# A nanobody against a Bacillaceae glycosyl transferase

A tyrosine, flanked by two isoleucines on a β-strand, marked the site we explored. Our target was a group 2 family glycosyl transferase from Bacillaceae, possibly just one domain of it, and our binder was a nanobody. Every structure and binding effect here came from prediction, presumably a reasonable guess but never a measurement.

The target sequence: MKTRIERTEEVVDQLPLVSVLIPTYNRPRFFEEALCSVLEQTYPNIEIIVGDDSTNDETEKVLQKYLCDHSNIIYIKNSSTLGQFENALMLFHEANGEYINFFNG

The starting nanobody: QVQLQESGGGLVQPGGSLRLSCAASGRNARPGLLGWFRQAPGKGREFVASIRKSGSYIDYTDSVKGRFTISRDNAKNTMYLQMNNLKPEDTATYYCARANIVRLDGDEEDYTHWGQGTQVTVSS

This is the structural model for those sequences.
């Protein structure tokens, strides 16, 4: 059996993309818990799209710690608070995956 | 691990047109925000245009508005810059770049991955 690194690189290119969508609003601690839970997943072909409806920069500050090591995270700061439904709709529109998973932060 | 490759540069007369391409490859090649930058000899790198994956946020530097059009083909992970009515001051090395942070007032520091560049020369 090939090493996990070799198998992961080859298998990732062949697996369906999953979009994990994380809407969040003024809850940086809960957002970080949600993000960490997603990062613990073993499925290799994922993109993580964060839709930040927050009224301050605290969620972005939390996310900065992860951006260097996780190039599959996309962070979208909404220019004004969209509300739960519209934020989720925006995230769905941005998703590239064959499968979609919403993960509230 | 994301790799960006520009193509389509060349020598063109003033008033001519070129179309640049930026192909993204590698693991996690599906970008949130793509941009074009350019650098003339002896000058700093300057922003030209940017586009979000959805196509809903397009921005241009003032000197190219109405002449340059940015677009993307998400299925091919490829971004394009159509450059019309080219002028000698457009002569530069053009770079594509990728950012994972999408905001209206973003700057060069948000872009984490860069291509090698393609030369555009506009001369009579």
């Amino acid at each position: 059996m090939k090493t996990r690194i070799e198998r992961t690189e080859e298998v990732v290119d062949q697996l369906p993309l999953v979009s994990v969508l994380i809407p969040t609003y003024n809850r940086p601690r809960f957002f970080e818990e949600a993000l960490c839970s997603v990062l613990e997943q073993t499925y290799p072909n994922i993109e993580i799209i964060v839709g930040d409806d927050s009224t301050n920069d605290e969620t972005e500050k939390v996310l900065q710690k992860y951006l260097c090591d996780h190039s599959n995270i996309i962070y979208i700061k909404n220019s004004s608070t969209l509300g739960q439904f519209e934020n989720a709709l925006m995230l769905f529109h941005e998703a590239n995956g064959e499968y979609i998973n919403f993960f509230n932060g | 691990q994301v790799q960006l490759q520009e193509s389509g540069g060349g020598l063109v007369q003033p008033g001519g047109s070129l179309r640049l391409s930026c192909a993204a490859s590698g693991r996690n090649a599906r970008p949130g925000l793509l941009g074009w930058f350019r650098q003339a000899p002896g000058k700093g790198r300057e922003f030209v245009a940017s586009i979000r994956k959805s196509g809903s946020y397009i921005d241009y530097t003032d000197s190219v508005k109405g002449r340059f059009t940015i677009s993307r083909d998400n299925a091919k992970n490829t971004m394009y810059l159509q450059m019309n009515n080219l002028k000698p001051e457009d002569t530069a090395t053009y770079y594509c770049a990728r950012a994972n942070i999408v905001r209206l007032d973003g700057d060069e520091e948000d872009y984490t991955h860069w291509g090698q560049g393609t030369q555009v020369t506009v001369s009579s």

Numbering ran sequentially along each chain, with no antibody scheme. Each step was compared with the parent sequence, meaning the best design up to that point.

## CDR2 and the strand bound by CDR3

We began with Ser54Asp in the binder's CDR2, where the serine donated a hydrogen bond to the target's Glu94. The Ser54Asp variant showed reduced predicted binding. It had no reliable placement on the target, plausibly because a hydrogen-bond donor had become a negative charge facing another. Serine stayed.

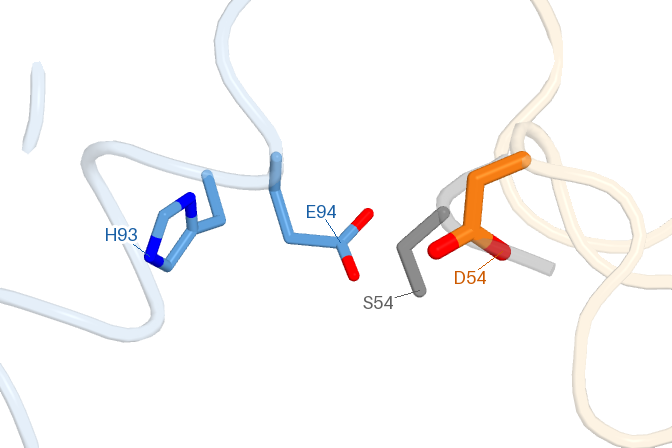
Ser54Asp beside the target's His93 and Glu94, with the old side chain in gray, the new one in orange and target residues in blue. In every panel, a dashed line is a polar contact in that particular model; the text counts only contacts that most of the models share.

Asn100Tyr took us into CDR3. The asparagine lay against the target's Ile73 and hydrogen-bonded to its backbone, while its own main chain paired with the target's Tyr75. Upon Asn100Tyr, the complex was predicted to form less readily. No dependable arrangement emerged, so I could only suspect that a broad, rigid ring fitted poorly beside the strand. We kept the parent sequence.

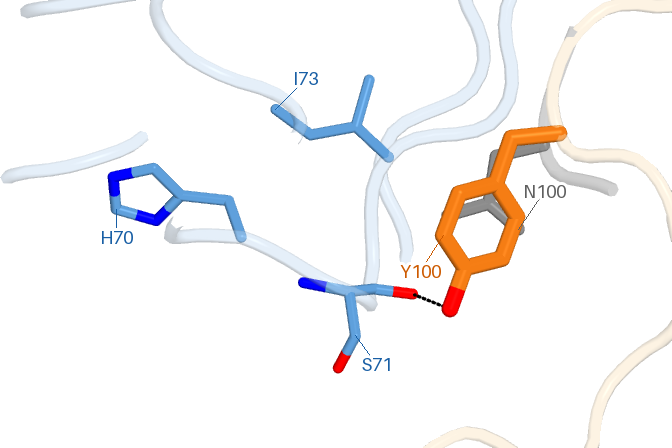
Asn100Tyr with the target's His70, Ser71 and Ile73.

Further along CDR3, Leu104Ile changed a leucine resting on the target's Ser79. With Leu104Ile engineered in, the target was expected to find the binder an essentially unchanged partner. Isoleucine leaned on the same serine, suggesting that the branching of this hydrocarbon mattered little. It was not adopted.

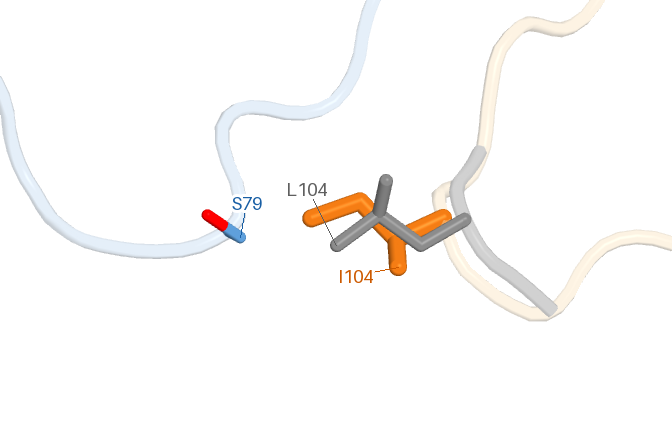
Leu104Ile next to the target's Ser79.

Ile101Pro+Val102Ile altered two neighbors together. The binder's Ile101 nestled against the target's Leu67 and Tyr75, while its Val102 touched Ile76 and made main-chain hydrogen bonds with Tyr75 and Lys77. The double variant showed reduced binding in the prediction, and its position on the target was uncertain. Proline might have distorted the paired strand, or the larger isoleucine might have crowded it, but the two could not be separated. Both were dropped.

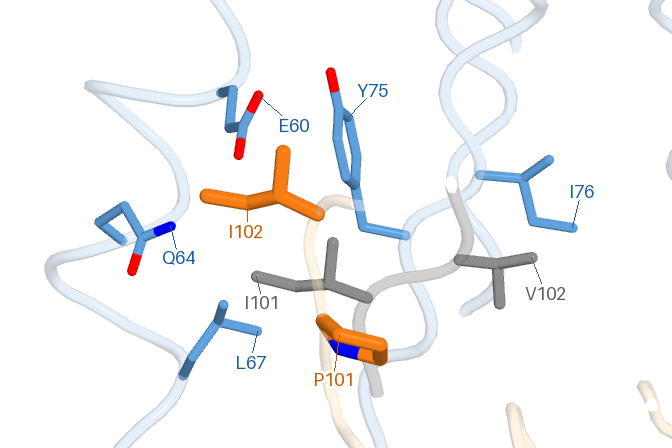
Ile101Pro+Val102Ile, laid onto the earlier design's pose, with the target's Leu67, Tyr75 and Ile76 among the residues drawn.

## Around the target's Ile74

Pro31Leu+Asn100Arg combined substitutions in CDR1 and CDR3. The binder's Pro31 only grazed the target's Ile74, and Asn100 still held Ile73 and the Tyr75 backbone. Upon this pair of substitutions, the complex was predicted to form far more readily, and the variant became the parent sequence.

Leu31 now spread across the target's Glu47, Ile49, Asn72 and Ile74. Arg100 kept the Tyr75 pairing, lay along Leu67, Ser71 and Ile74, and hydrogen-bonded to the backbones of Leu67, His70 and Ile73. Elsewhere, the binder's Arg27 gained a salt bridge to Asp13, while its Arg30 lost touch with Leu17 and its Arg98 with the Ser71 backbone. Leucine probably covered hydrophobic surface that proline had left open, and arginine offered several donors to a cluster of carbonyls, though this step could not divide the credit.

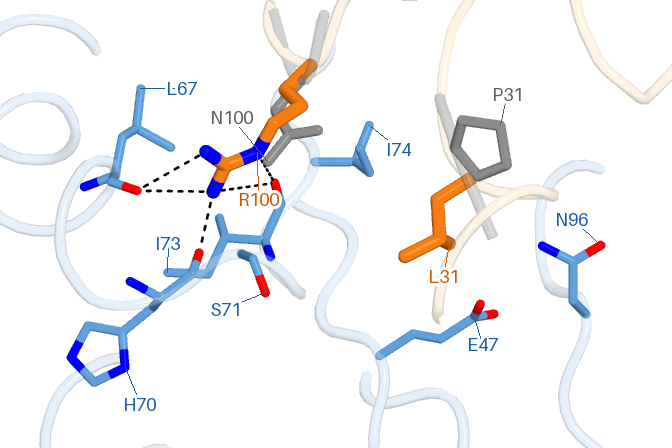
Pro31Leu+Asn100Arg among target residues including Glu47, Leu67, His70, Ile73 and Ile74.

## The two glutamates, Glu60 and Glu94

Arg103Met replaced the CDR3 arginine that formed a salt bridge with the target's Glu60. Given Arg103Met, the target was expected to find the binder a looser partner. Methionine settled against Glu60, Tyr75 and Lys77, and the binder's Ser54 picked up contact with His93. The added packing apparently could not pay for the lost charge pair, so arginine remained.

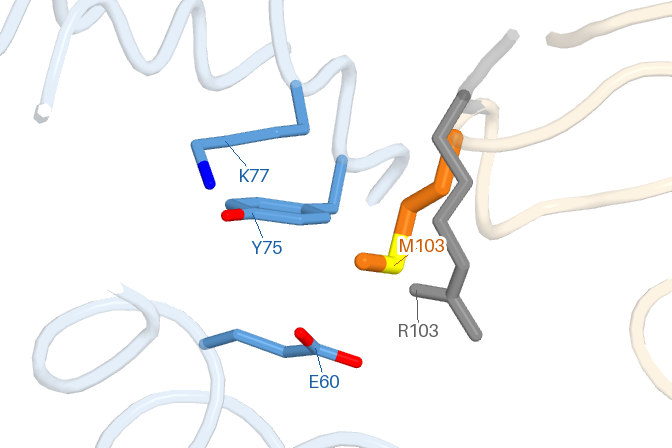
Arg103Met with the target's Glu60, Tyr75 and Lys77.

Back in CDR2 we tried Lys53Asp. The lysine stretched over the target's Glu94 and Asn96, hydrogen-bonding to Asn96 and the Ala95 backbone. The Lys53Asp variant showed reduced computed binding. Only a hydrogen bond to Asn96 survived. Aspartate was probably too short to cover this surface and, as at position 54, brought a negative charge close to Glu94. We left it behind.

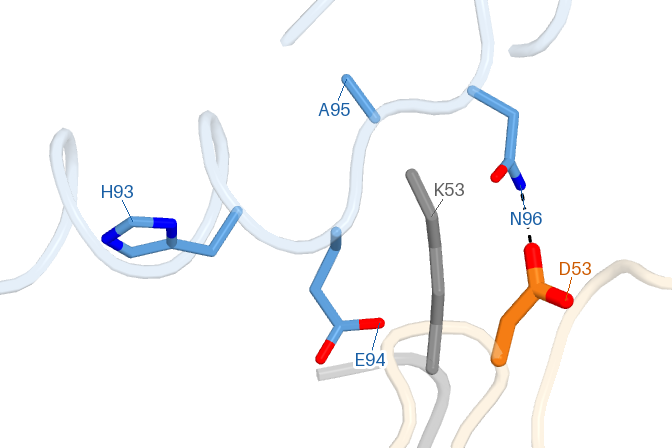
Lys53Asp beside the target's His93, Glu94, Ala95 and Asn96.

Arg103Gly returned to the binder's salt bridge with Glu60. Upon Arg103Gly, the modelled complex formed less readily. Glycine merely brushed the target's Lys77 and offered Glu60 nothing. Together with methionine, this suggested that the positive charge was what counted, and the parent sequence stood.

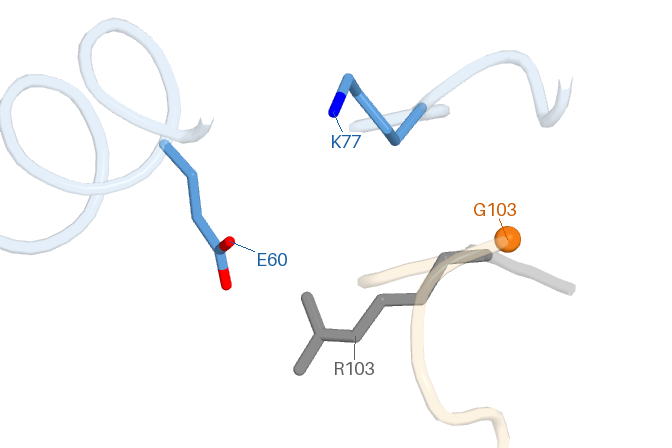
Arg103Gly with the target's Glu60 and Lys77.

## Along the Tyr75 strand

Val102Thr exchanged a methyl group for a hydroxyl in the binder residue that touched Ile76 and paired with the target's Tyr75 and Lys77. With Val102Thr built in, the nanobody was predicted to be a looser partner. Threonine preserved the pairing and added a hydrogen bond to the Tyr75 backbone, but lost the contact with Ile76. I inferred that nonpolar packing was worth more here than the extra bond. Valine was retained.

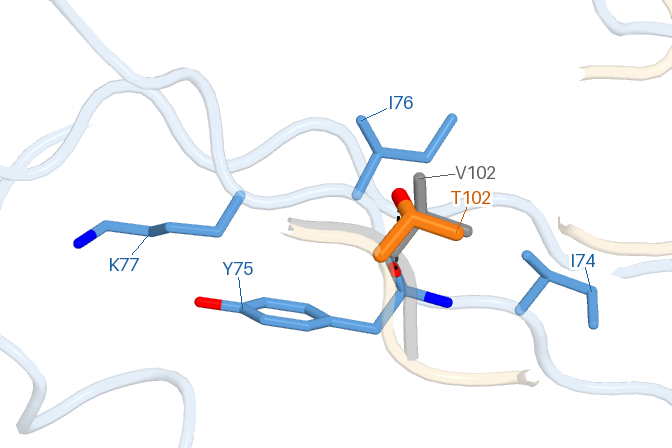
Val102Thr against the target's Ile74, Tyr75, Ile76 and Lys77.

Next door, Ile101Ser changed the binder side chain seated on the target's Leu67 and Tyr75. The Ile101Ser variant showed sharply reduced predicted binding and was discarded. It could not be placed on the target with any certainty. A small polar residue presumably left that hydrophobic patch uncovered, which pointed to isoleucine as an anchor.

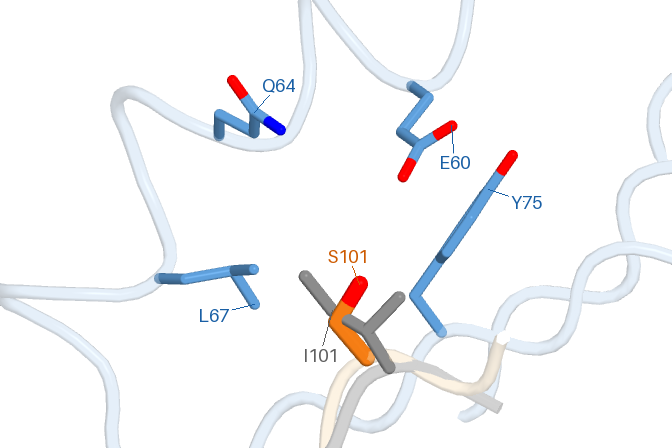
Ile101Ser near the target's Glu60, Gln64, Leu67 and Tyr75.

Arg30Lys+Arg100Pro changed two binder arginines. Arg30 hardly reached the target's Asn96, whereas Arg100 bonded to the backbones of Leu67, His70 and Ile73 and lay on the surrounding surface. Upon these substitutions, the complex was predicted to form far less readily. Lys30 stayed just as marginal, while Pro100 kept only the main-chain link to Tyr75. The lost contacts made proline the likelier cause, although it was not tested alone. Neither was carried forward.

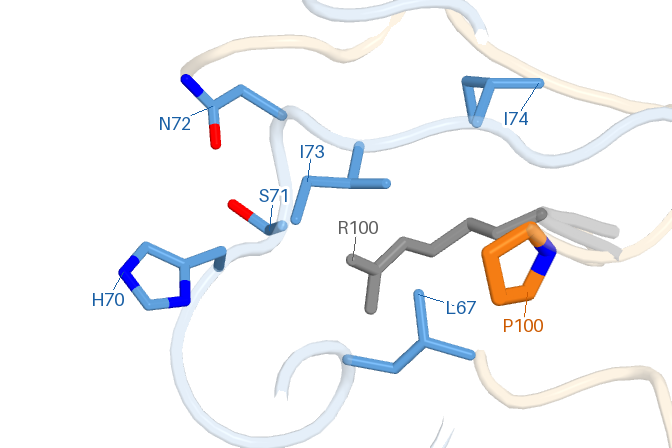
The Arg100Pro substitution with the target's Leu67 and His70 through Ile74.

With Arg103Lys, we again varied the binder's partner for the target's Glu60. The target was expected to find this variant much the same partner as before. Lysine formed the salt bridge too, supporting the idea that either long, positive side chain would serve. The parent sequence kept its arginine.

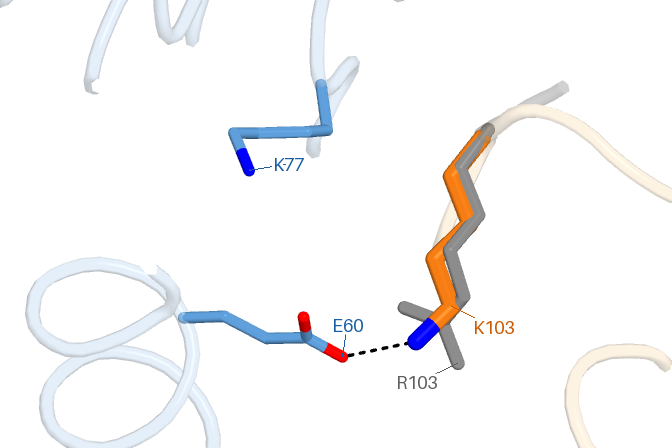
Arg103Lys with the target's Glu60 and Lys77.

## CDR1 and the neighboring Arg100

Asn28Tyr changed a CDR1 residue that rested on the target's Asn72. The Asn28Tyr variant showed improved predicted binding and became the parent sequence. Tyrosine kept that contact, extended onto Ile46 and Glu47, and hydrogen-bonded to the Ile46 backbone. Its ring and hydroxyl seemed to reach a second target strand that asparagine had been too short to use.

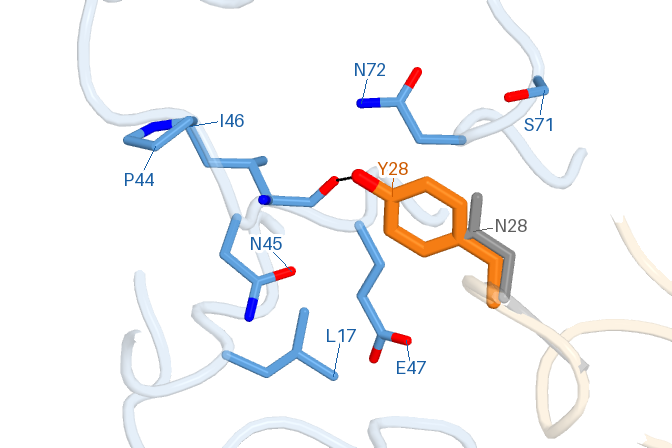
Asn28Tyr among target residues including Ile46, Glu47 and Asn72.

Arg100Thr replaced, on its own, the binder arginine bonded to the backbones of Leu67, His70 and Ile73. Upon Arg100Thr, the computed complex formed less readily. Threonine still touched the target's Ile74 and paired with Tyr75, but lost those side-chain hydrogen bonds and the contact with Leu67 and Ser71. Reach appeared to matter, and we kept arginine.

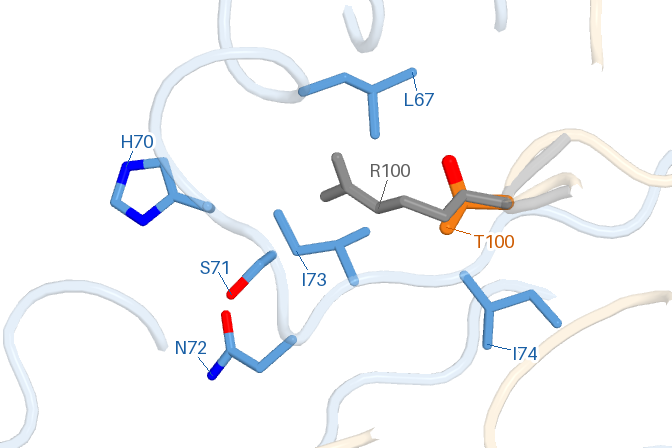
Arg100Thr with the target's Leu67 and His70 through Ile74.

Gly32Leu added a side chain where CDR1 only skimmed the target's Ile74. With Gly32Leu engineered in, the target was expected to find the binder a far looser partner. Leucine did contact Ile74, Ile76 and Glu94, but the binder's Leu31 came away from Glu47 and Ile49, and its Arg27 lost the salt bridge to Asp13. The bulk probably pushed CDR1 out of place, or the loop needed glycine's backbone freedom. Glycine stayed.

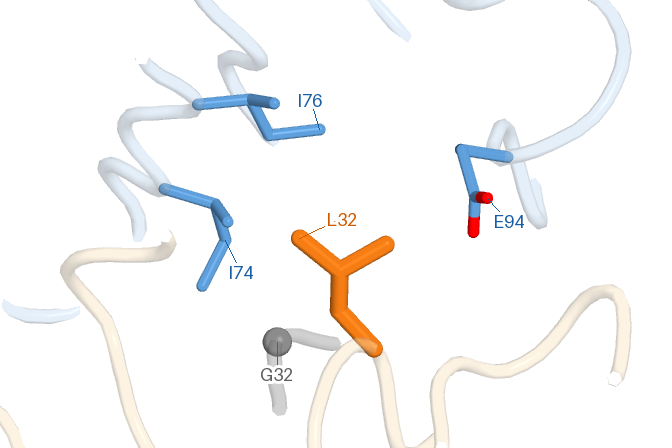
Gly32Leu with the target's Ile74, Ile76 and Glu94.

## CDR3 and the edges of the site

Leu104Asp revisited the binder leucine lying on the target's Ser79. The Leu104Asp variant showed improved binding in the model, and we took it as the parent sequence. Aspartate maintained the contact and added a hydrogen bond to Ser79, while the binder's Lys53 gained one to the His93 backbone. A serine hydroxyl plausibly suited a polar acceptor better than it had suited leucine or isoleucine.

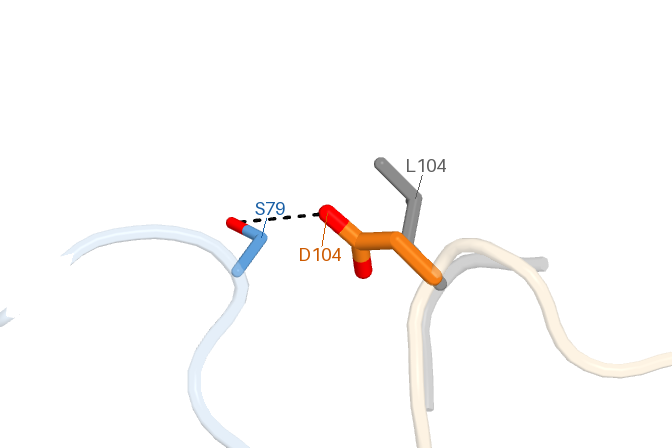
Leu104Asp next to the target's Ser79.

Glu109Gly concerned a CDR3 residue with no lasting contact with the target. Upon Glu109Gly, the complex was predicted to form about as readily. Glycine made no stable contact either, consistent with a position outside the interface, and it was not taken up.

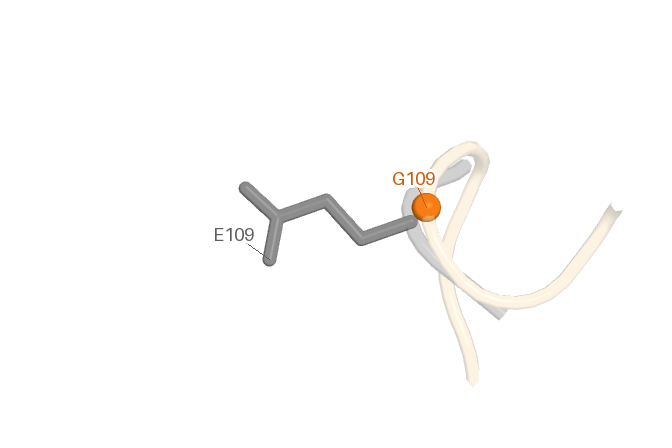
Glu109Gly, with no target residue close enough to be drawn.

Arg100Lys exchanged one positive side chain for another at the binder position bonded to the Leu67, His70 and Ile73 backbones. Carrying Arg100Lys, the nanobody was expected to be a looser partner. Lysine retained the bonds to Leu67 and His70, the Ile74 contact and the Tyr75 pairing. It lost the bond to Ile73 and the packing against Leu67 and Ser71, and the binder's Lys53 let go of His93. Unlike position 103, this one seemed to need arginine's flat, multi-donor guanidinium group as well as its charge. Arginine was kept.

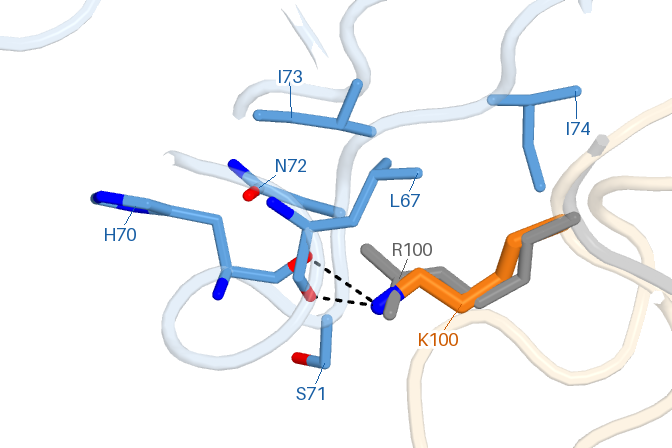
Arg100Lys with the target's Leu67 and His70 through Ile74.

Arg30Asn+Glu109Gly paired a substitution at the binder's Arg30, by then resting on the target's Asn96, with one at the uninvolved Glu109. The variant showed roughly unchanged predicted binding. Asn30 made a main-chain hydrogen bond to Asn96, and Gly109 again had no steady partner. Since Glu109Gly alone had made little difference, position 30 appeared tolerant as well. The parent sequence was left as it was.

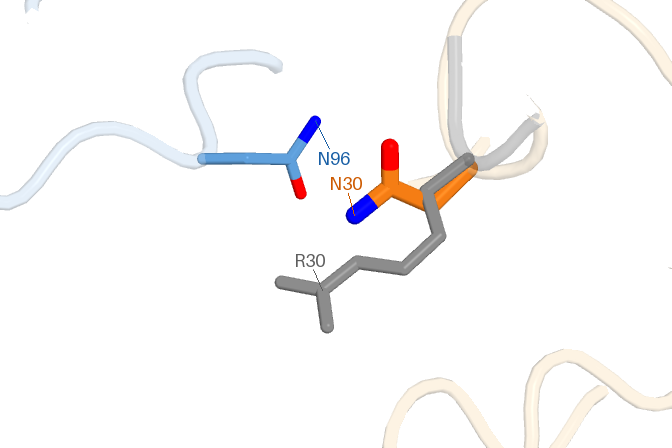
The Arg30Asn substitution beside the target's Asn96.

## What the target asked of a binder

The best design overall carried Asn28Tyr+Pro31Leu+Asn100Arg+Leu104Asp. It was predicted to bind far better than the starting nanobody, with a confidently modelled interface.

Its sequence: QVQLQESGGGLVQPGGSLRLSCAASGRYARLGLLGWFRQAPGKGREFVASIRKSGSYIDYTDSVKGRFTISRDNAKNTMYLQMNNLKPEDTATYYCARARIVRDDGDEEDYTHWGQGTQVTVSS

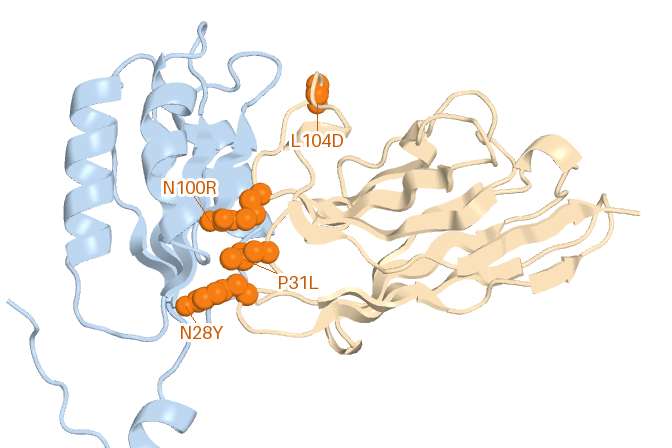
The whole final complex, with the target in pale blue, the binder in pale orange and the side chains that differ from the start as orange spheres.

The predictions favored a CDR3 paired with the target's backbone at Tyr75 and Lys77. Along it, they preferred arginine at binder position 100 for the Leu67, His70 and Ile73 carbonyls, hydrophobic isoleucine at 101 for Leu67 and Tyr75, and valine at 102 for Ile76. Beyond those, they favored arginine or lysine at 103 for Glu60 and a polar acceptor such as aspartate at 104 for Ser79.

In CDR1, the favored design had tyrosine at 28 reaching Ile46 and Glu47, leucine at 31 covering Ile49 and Ile74, and glycine at 32. In CDR2, it kept Lys53 and Ser54 around the target's Glu94. Binder positions 30 and 109 appeared more forgiving.

The predictions argued against acidic side chains near Glu94, bulk at binder position 32, polar replacements at 101 or 102, and loss of the charge at 103. Variants with proline in the paired strand also fared poorly, though always alongside another substitution. Added contacts were not enough to earn a place when they came at the expense of the packing and charge pairs already holding the complex together.